User: The target is a CBM20 domain-containing protein.

Target sequence: MKKTTTKITKAASSSSRPAAARPARKAPAKKPAARTTSTKINATIDVGFGNTLYIRGEGPGLSWDRGLAMDCTADDQWTITISDAATPIVFKFLLNDTTWCAGNDYTVEPGGSTTVTPIF

Starting minibinder: GFDYAYYRREFERMTRDLPPEYRGAAARFERAFRKLQRDPNALSPAKLRSFEEGVERFRRKLEEARRAR

This is the structural model for those sequences.
């Protein structure tokens, strides 16, 4: 049996849950949950003229199948902001969405900020 | 010598209606253009060659991207 099931099996799931989930007070209770989270991911690397750093991963708007182009803010600085992450973002970088950087995947906590130096 | 006016004009022409995914790469070139405008020797000879070759390569990428649309 799944743990979720156990959690969900709190019999009156729909009715006896702690009110923080109780829209009851509606839904001001949801206001904290509606809080927008901004997560910033930065890479320090000069990829050369005409090249673009991409990010793939698990997170809002991210996928492992197609990268998002990052913004270049300095000769060796690339950035992207991910809105509304609720769980840690897992990600990795690519040159021109074709060549993966070396090493393991990176992570960042929702609302956090990270700066890494990928190696190609 | 490096022909700033030529490359500046070509870059402005090729980046009209720039697809959003190329904004980062274009920003990288713009920084170099600013340096070169203030000082023709701002880039080493090797970096300047890379810049020139980069402009040409970027032009081809943009032409291909626009055809694929």
């Amino acid at each position: 049996m799944k743990k979720t099931t156990t959690k969900i099996t709190k019999a009156a799931s729909s009715s006896s849950r702690p009110a923080a989930a109780r829209p009851a007070r509606k839904a001001p209770a949801k206001k904290p949950a509606a809080r927008t989270t901004s997560t910033k991911i930065n890479a320090t690397i000069d990829v050369g003229f005409g090249n673009t750093l991409y990010i793939r991963g698990e997170g809002p708007g991210l996928s492992w199948d197609r990268g998002l182009a990052m913004d270049c803010t300095a000769d060796d600085q690339w950035t992207i902001t991910i809105s509304d992450a609720a769980t840690p973002i897992v990600f990795k970088f690519l040159l021109n969405d074709t060549t993966w950087c070396a090493g393991n995947d990176y992570t960042v906590e929702p609302g956090g900020s990270t700066t890494v130096t990928p190696i190609f | 010598g490096f022909d700033y006016a030529y490359y500046r004009r070509e870059f402005e022409r090729m980046t009209r209606d720039l697809p959003p995914e190329y904004r980062g790469a274009a920003a990288r070139f713009e920084r170099a253009f600013r340096k070169l405008q203030r000082d023709p020797n701002a880039l080493s000879p090797a970096k300047l060659r890379s810049f020139e070759e980069g402009v040409e390569r970027f032009r081809r990428k943009l032409e291909e991207a626009r055809r694929a649309r």

All structures here are predicted, and the binding verdicts are computed from their interfaces rather than measured.

Is the F29V design a weaker or stronger partner for the target?

Expert: Much weaker, the prediction suggests. Phe29, in the binder's second helix, rests against the target's loop residues Phe49 and Gly50. Valine keeps only the Phe49 contact, probably because it is too short to span both. The starting design remains the baseline.

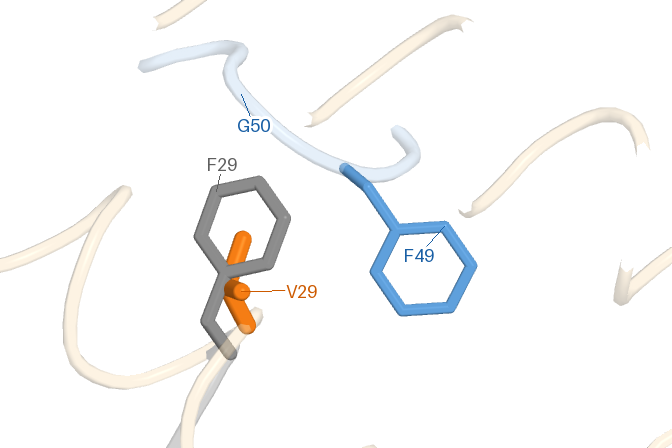
F29V beside target Phe49 and Gly50, with the old side chain gray, the new one orange and target residues blue. Each close-up shows one of several predicted models, with close polar atoms joined by dashes; some don't hold up in repeat predictions, and the text doesn't count them.

User: Where does G24M+F51W stand relative to the baseline?

Expert: Far behind in predicted binding. In the baseline, Gly24 in helix 2 grazes target Met70, Cys72 and Trp78, while Phe51 in helix 3 lies against target Phe49. Both substitutions add bulk, but the design cannot be placed reliably, so neither can be singled out.

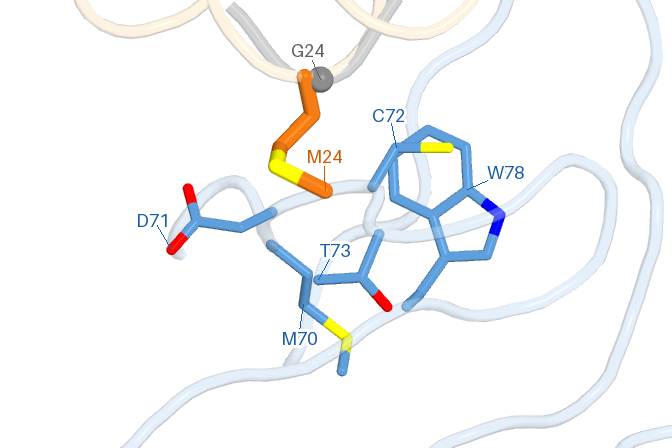
G24M overlaid on the baseline pose, near target Met70, Cys72 and Trp78.

User: Is binding enhanced by G24E+F58W?

Expert: No, it is predicted to be greatly diminished. Glutamate brings a charged side chain where glycine had none, and tryptophan enlarges a helix 3 ring that sat on target Gly50. Crowding is plausible, though there is no dependable model of the new contacts.

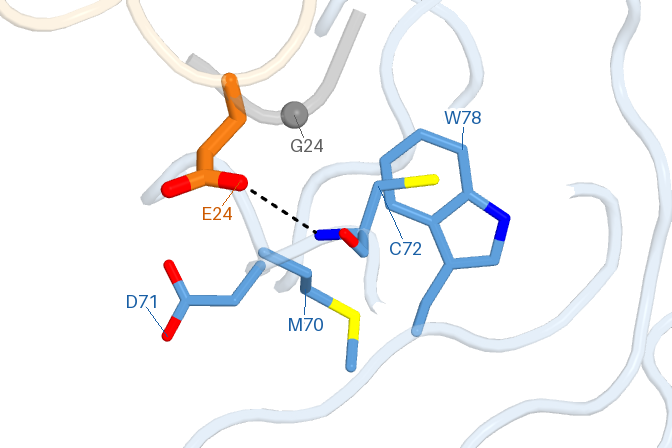
G24E near target Met70, Asp71, Cys72 and Trp78.

User: Should A27S+A32T go into affinity maturation?

Expert: No; it is expected to undermine binding severely. In helix 2, Ser27 turns a faint contact with target Cys72 into a hydrogen bond to its backbone, and Thr32 meets target Phe49 as alanine did. These contacts do not explain the loss.

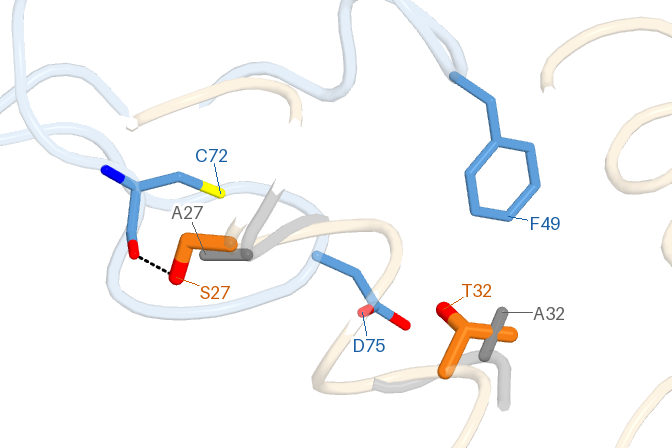
A27S+A32T with target Phe49, Cys72 and Asp75.

User: Does F58Y bind more tightly than the baseline?

Expert: No; modelled binding is far weaker. The binder's Phe58 sits against target Gly50, whereas tyrosine hardly reaches it. Glycine leaves its backbone exposed for a ring to lie on, and the added hydroxyl may upset that close fit.

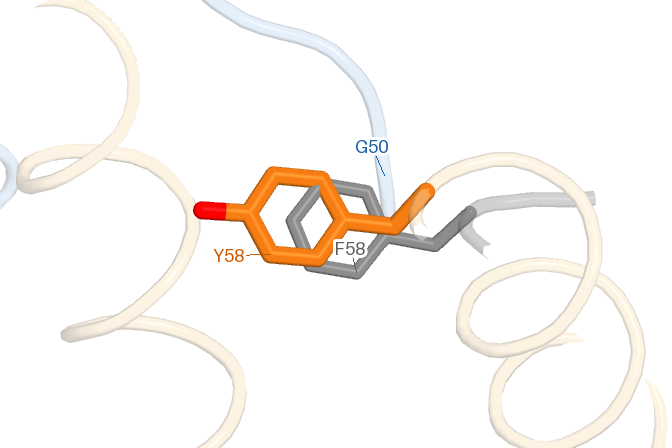
F58Y beside target Gly50.

User: Does G24V+K35E give the target a stronger partner?

Expert: No, a much weaker one by prediction. Val24 now leans on target Thr52, while reversing the charge at position 35 in helix 2 removes a salt bridge to target Asp75. The binder's Arg28 trades its hydrogen bond to the target backbone at Asp75 for one at Gly48, its Arg31 leaves target Ala74, and its Lys47 gains a salt bridge to Asp75. Either substitution could drive this rearrangement.

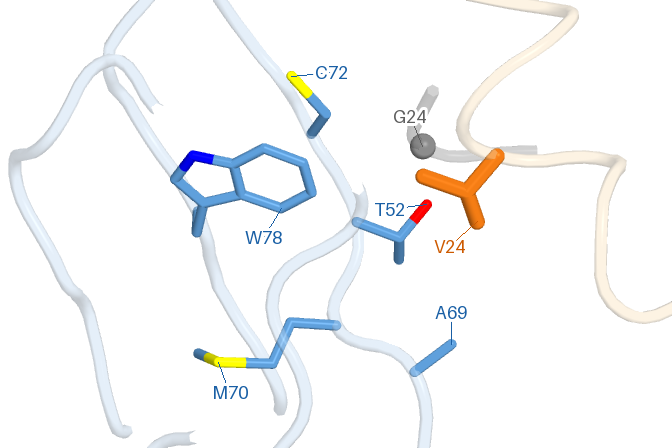
G24V among target Thr52, Met70, Cys72 and Trp78.

User: Is F51N a weaker or stronger partner?

Expert: Much weaker, as computed. No trustworthy pose emerges, but a small polar amide is probably a poor replacement for the hydrophobic surface that the binder's Phe51 offers target Phe49.

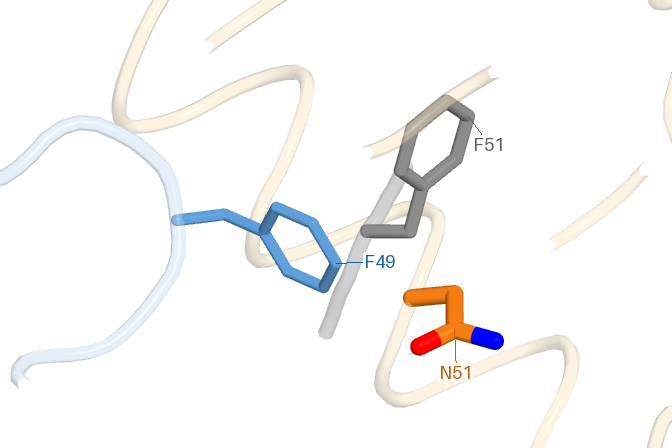
F51N overlaid on the baseline pose, beside target Phe49.

User: Where does F51M stand against the baseline?

Expert: Ahead in predicted binding. Methionine keeps the contact with target Phe49, and the binder's Lys61 gains a hydrogen bond to target Asn51. A flexible hydrophobic chain may settle against the target's ring more easily than another rigid ring does. F51M becomes the baseline.

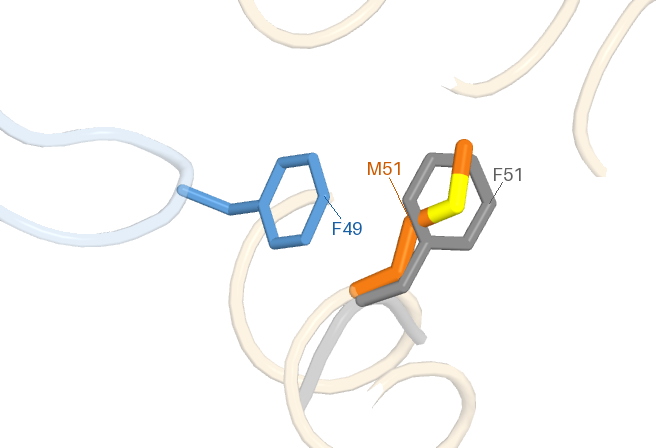
F51M beside target Phe49.

User: Does R57Q enhance binding?

Expert: No, computed binding is essentially unaltered. Arg57 in helix 3 donates a hydrogen bond to the backbone of target Phe49, while glutamine only brushes target Phe49 and Asn51. That bond therefore seems dispensable. The baseline keeps arginine.

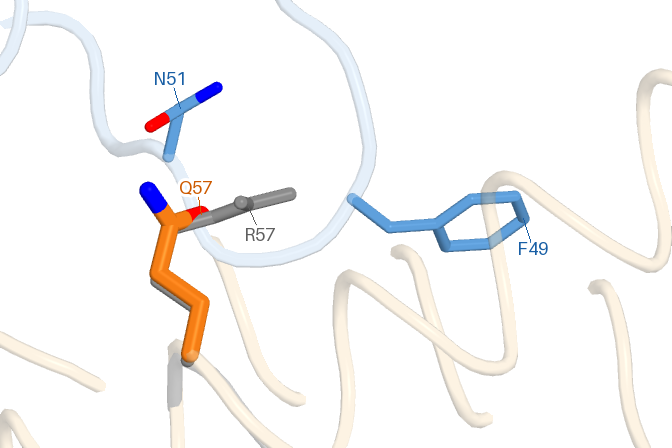
R57Q near target Phe49 and Asn51.

User: Should R31M+S50E be taken forward?

Expert: Yes; it is predicted to boost binding. Arg31 in helix 2 touched target Ala74 and hydrogen-bonded to the backbone of target Thr73. Methionine gives up that bond and lies along the target's strand at Cys72, Thr73 and Ala74. Position 50 in helix 3 only skims target Phe49, before and after. Broader nonpolar packing could explain the gain, but the substitutions are not tested apart. Both join F51M in the baseline.

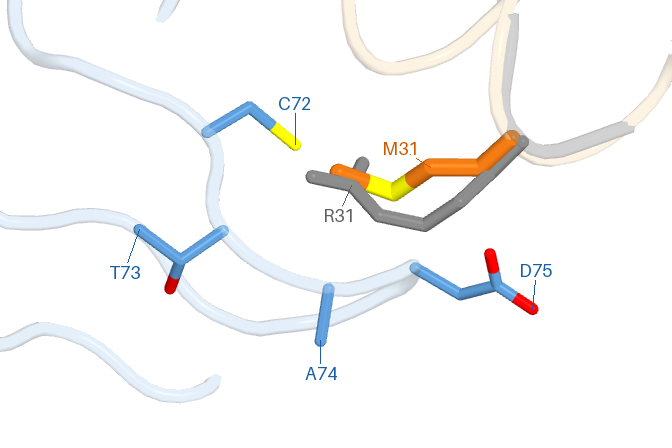
R31M alongside target Cys72, Thr73, Ala74 and Asp75.

User: Does R28W bind the target more tightly?

Expert: No; binding is expected to be far weaker. Arg28 in helix 2 forms salt bridges with target Asp46 and Asp75, hydrogen-bonds to the Asp75 backbone, and presses against target Phe49, Cys72 and Asp75. The tryptophan design has no reliable placement, plausibly because a bulky neutral ring cannot pair with those acids.

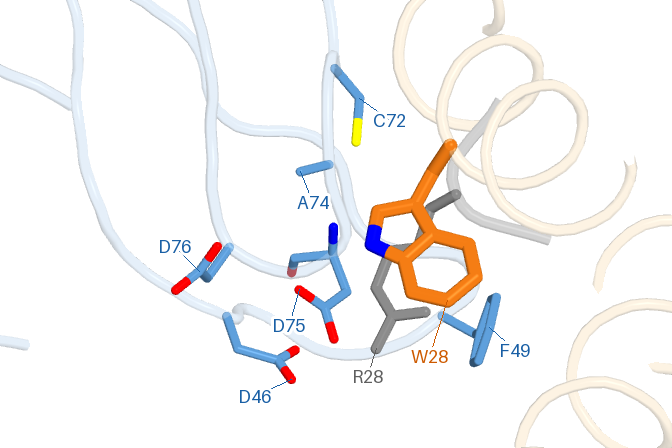
R28W near target Asp46, Phe49, Cys72 and Asp75.

User: Does G24T+M31I make a stronger partner than the baseline?

Expert: No, a far weaker one in the model. Thr24 makes only glancing contacts, with target Thr52 and Ala69 through Cys72. Ile31 keeps methionine's strand contacts and adds target Asp75. However, the binder's Phe58 leaves target Gly50, and its Lys61 loses hydrogen bonds to target Asn51 and Asn96. One or both branched side chains may nudge helix 3 out of position.

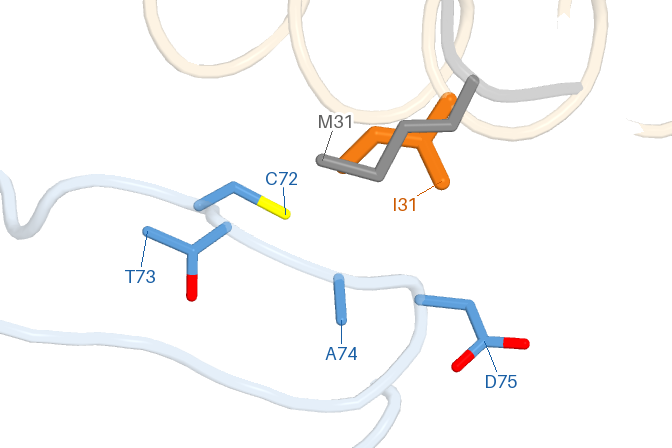
M31I alongside target Cys72, Thr73, Ala74 and Asp75.

User: Is R28F+E50M a weaker or stronger partner?

Expert: Much weaker, according to the prediction. Phe28 nestles among target Gly48, Phe49, Cys72, Asp75 and Trp78, but arginine's salt bridges and backbone hydrogen bond are gone. The binder's Met50 stays at the fringe of target Phe49, and its Lys61 loses the bond to target Asn51. Packing seemingly cannot replace the charge pairing, although E50M may contribute.

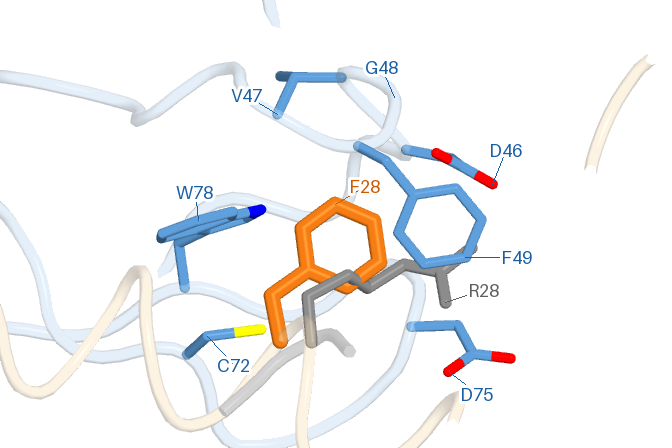
R28F among target Asp46, Phe49, Cys72, Asp75 and Trp78.

User: Where does A25N+F29V stand?

Expert: Far behind the baseline in computed binding, with no credible pose. Ala25 in helix 2 sat against target Gly50, and asparagine is larger and more polar. F29V was already very costly alone, so the effect of A25N remains unclear.

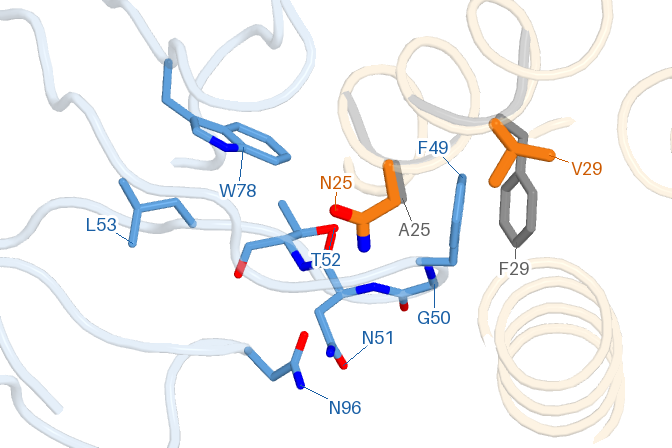
A25N+F29V overlaid on the baseline pose, near target Phe49, Gly50 and Asn51.

User: Is binding enhanced by G24A?

Expert: No, it is predicted to be diminished. The new methyl group rests on target Trp78, which glycine only grazed, yet the binder's Lys61 loses its hydrogen bond to target Asn96. Even a small side chain here may alter how the binder seats itself. Glycine stays.

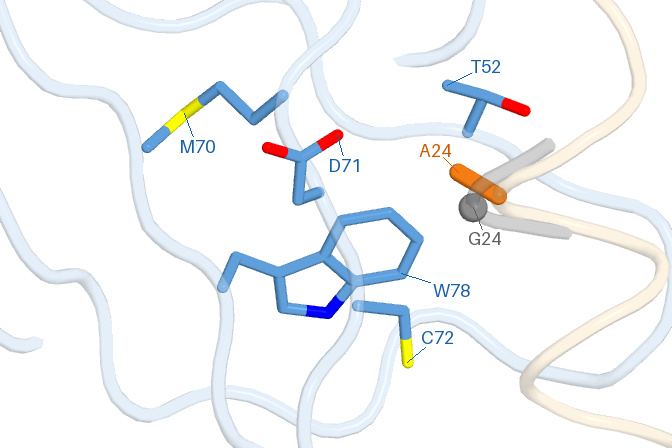
G24A near target Thr52, Met70, Cys72 and Trp78.

User: Should A25L+R28K go into affinity maturation?

Expert: It is optional; modelled binding seems unaffected. Lys28 preserves the salt bridges to target Asp46 and Asp75 and the backbone hydrogen bond, while Leu25 reaches target Asn51 as well as Gly50. The binder's Glu50 now touches target Gly48 and hydrogen-bonds to the Phe49 backbone, but nears the like charge of Asp46. Its Phe58 and Lys61 lose contacts with target Gly50 and Asn51, respectively. Gains and losses may cancel, and the baseline stands.

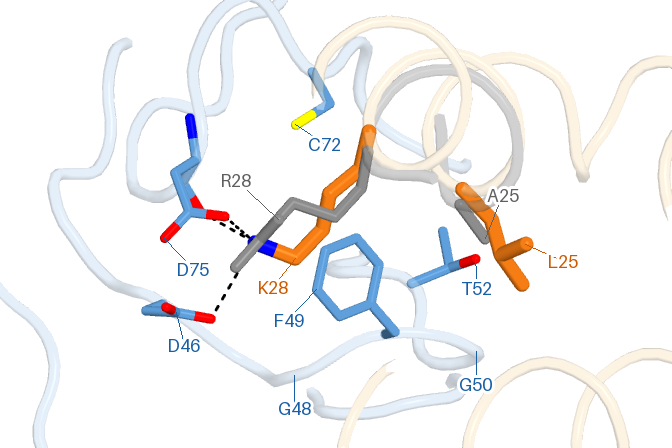
A25L+R28K with target Asp46, Phe49, Gly50 and Asp75.

User: Which design is best overall?

Expert: R31M+S50E+F51M, which has a confidently modelled interface and is predicted to bind far better than the start.

Its sequence: GFDYAYYRREFERMTRDLPPEYRGAAARFEMAFRKLQRDPNALSPAKLREMEEGVERFRRKLEEARRAR

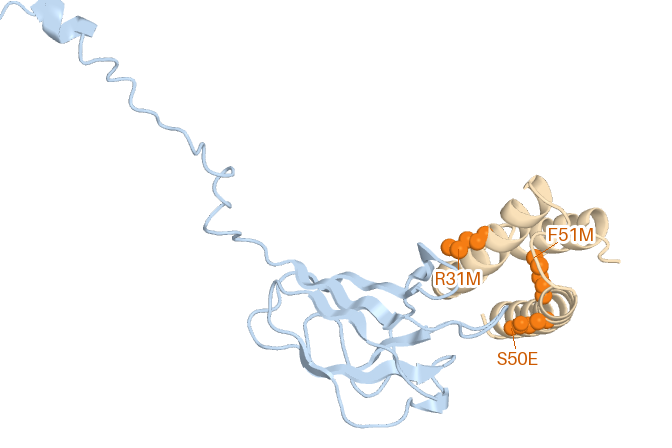
The whole final complex, with the target pale blue, the binder pale orange and the changed side chains as orange spheres.

User: What does this target want from a binder?

Expert: The predictions favor hydrophobic cover for the target's Phe49 and Gly50, supplied by the binder's Ala25, Phe29, Ala32, Met51 and Phe58. They also favor a positive charge at binder position 28 to pair with target Asp46 and Asp75: arginine, or apparently lysine, which is seen only alongside Leu25. In the best design, Lys35 also pairs with Asp75, Lys61 hydrogen-bonds to the target's loops, and Met31, introduced together with Glu50, covers the target strand from Cys72 to Ala74.

They disfavor shrinking Phe29 to valine, putting polar asparagine at 51, adding a hydroxyl to Phe58, placing aromatic rings at 28, and combining Ser27 with Thr32. Binder position 24 looks best left as glycine, since every design with a side chain there falls behind, though only alanine is tested alone.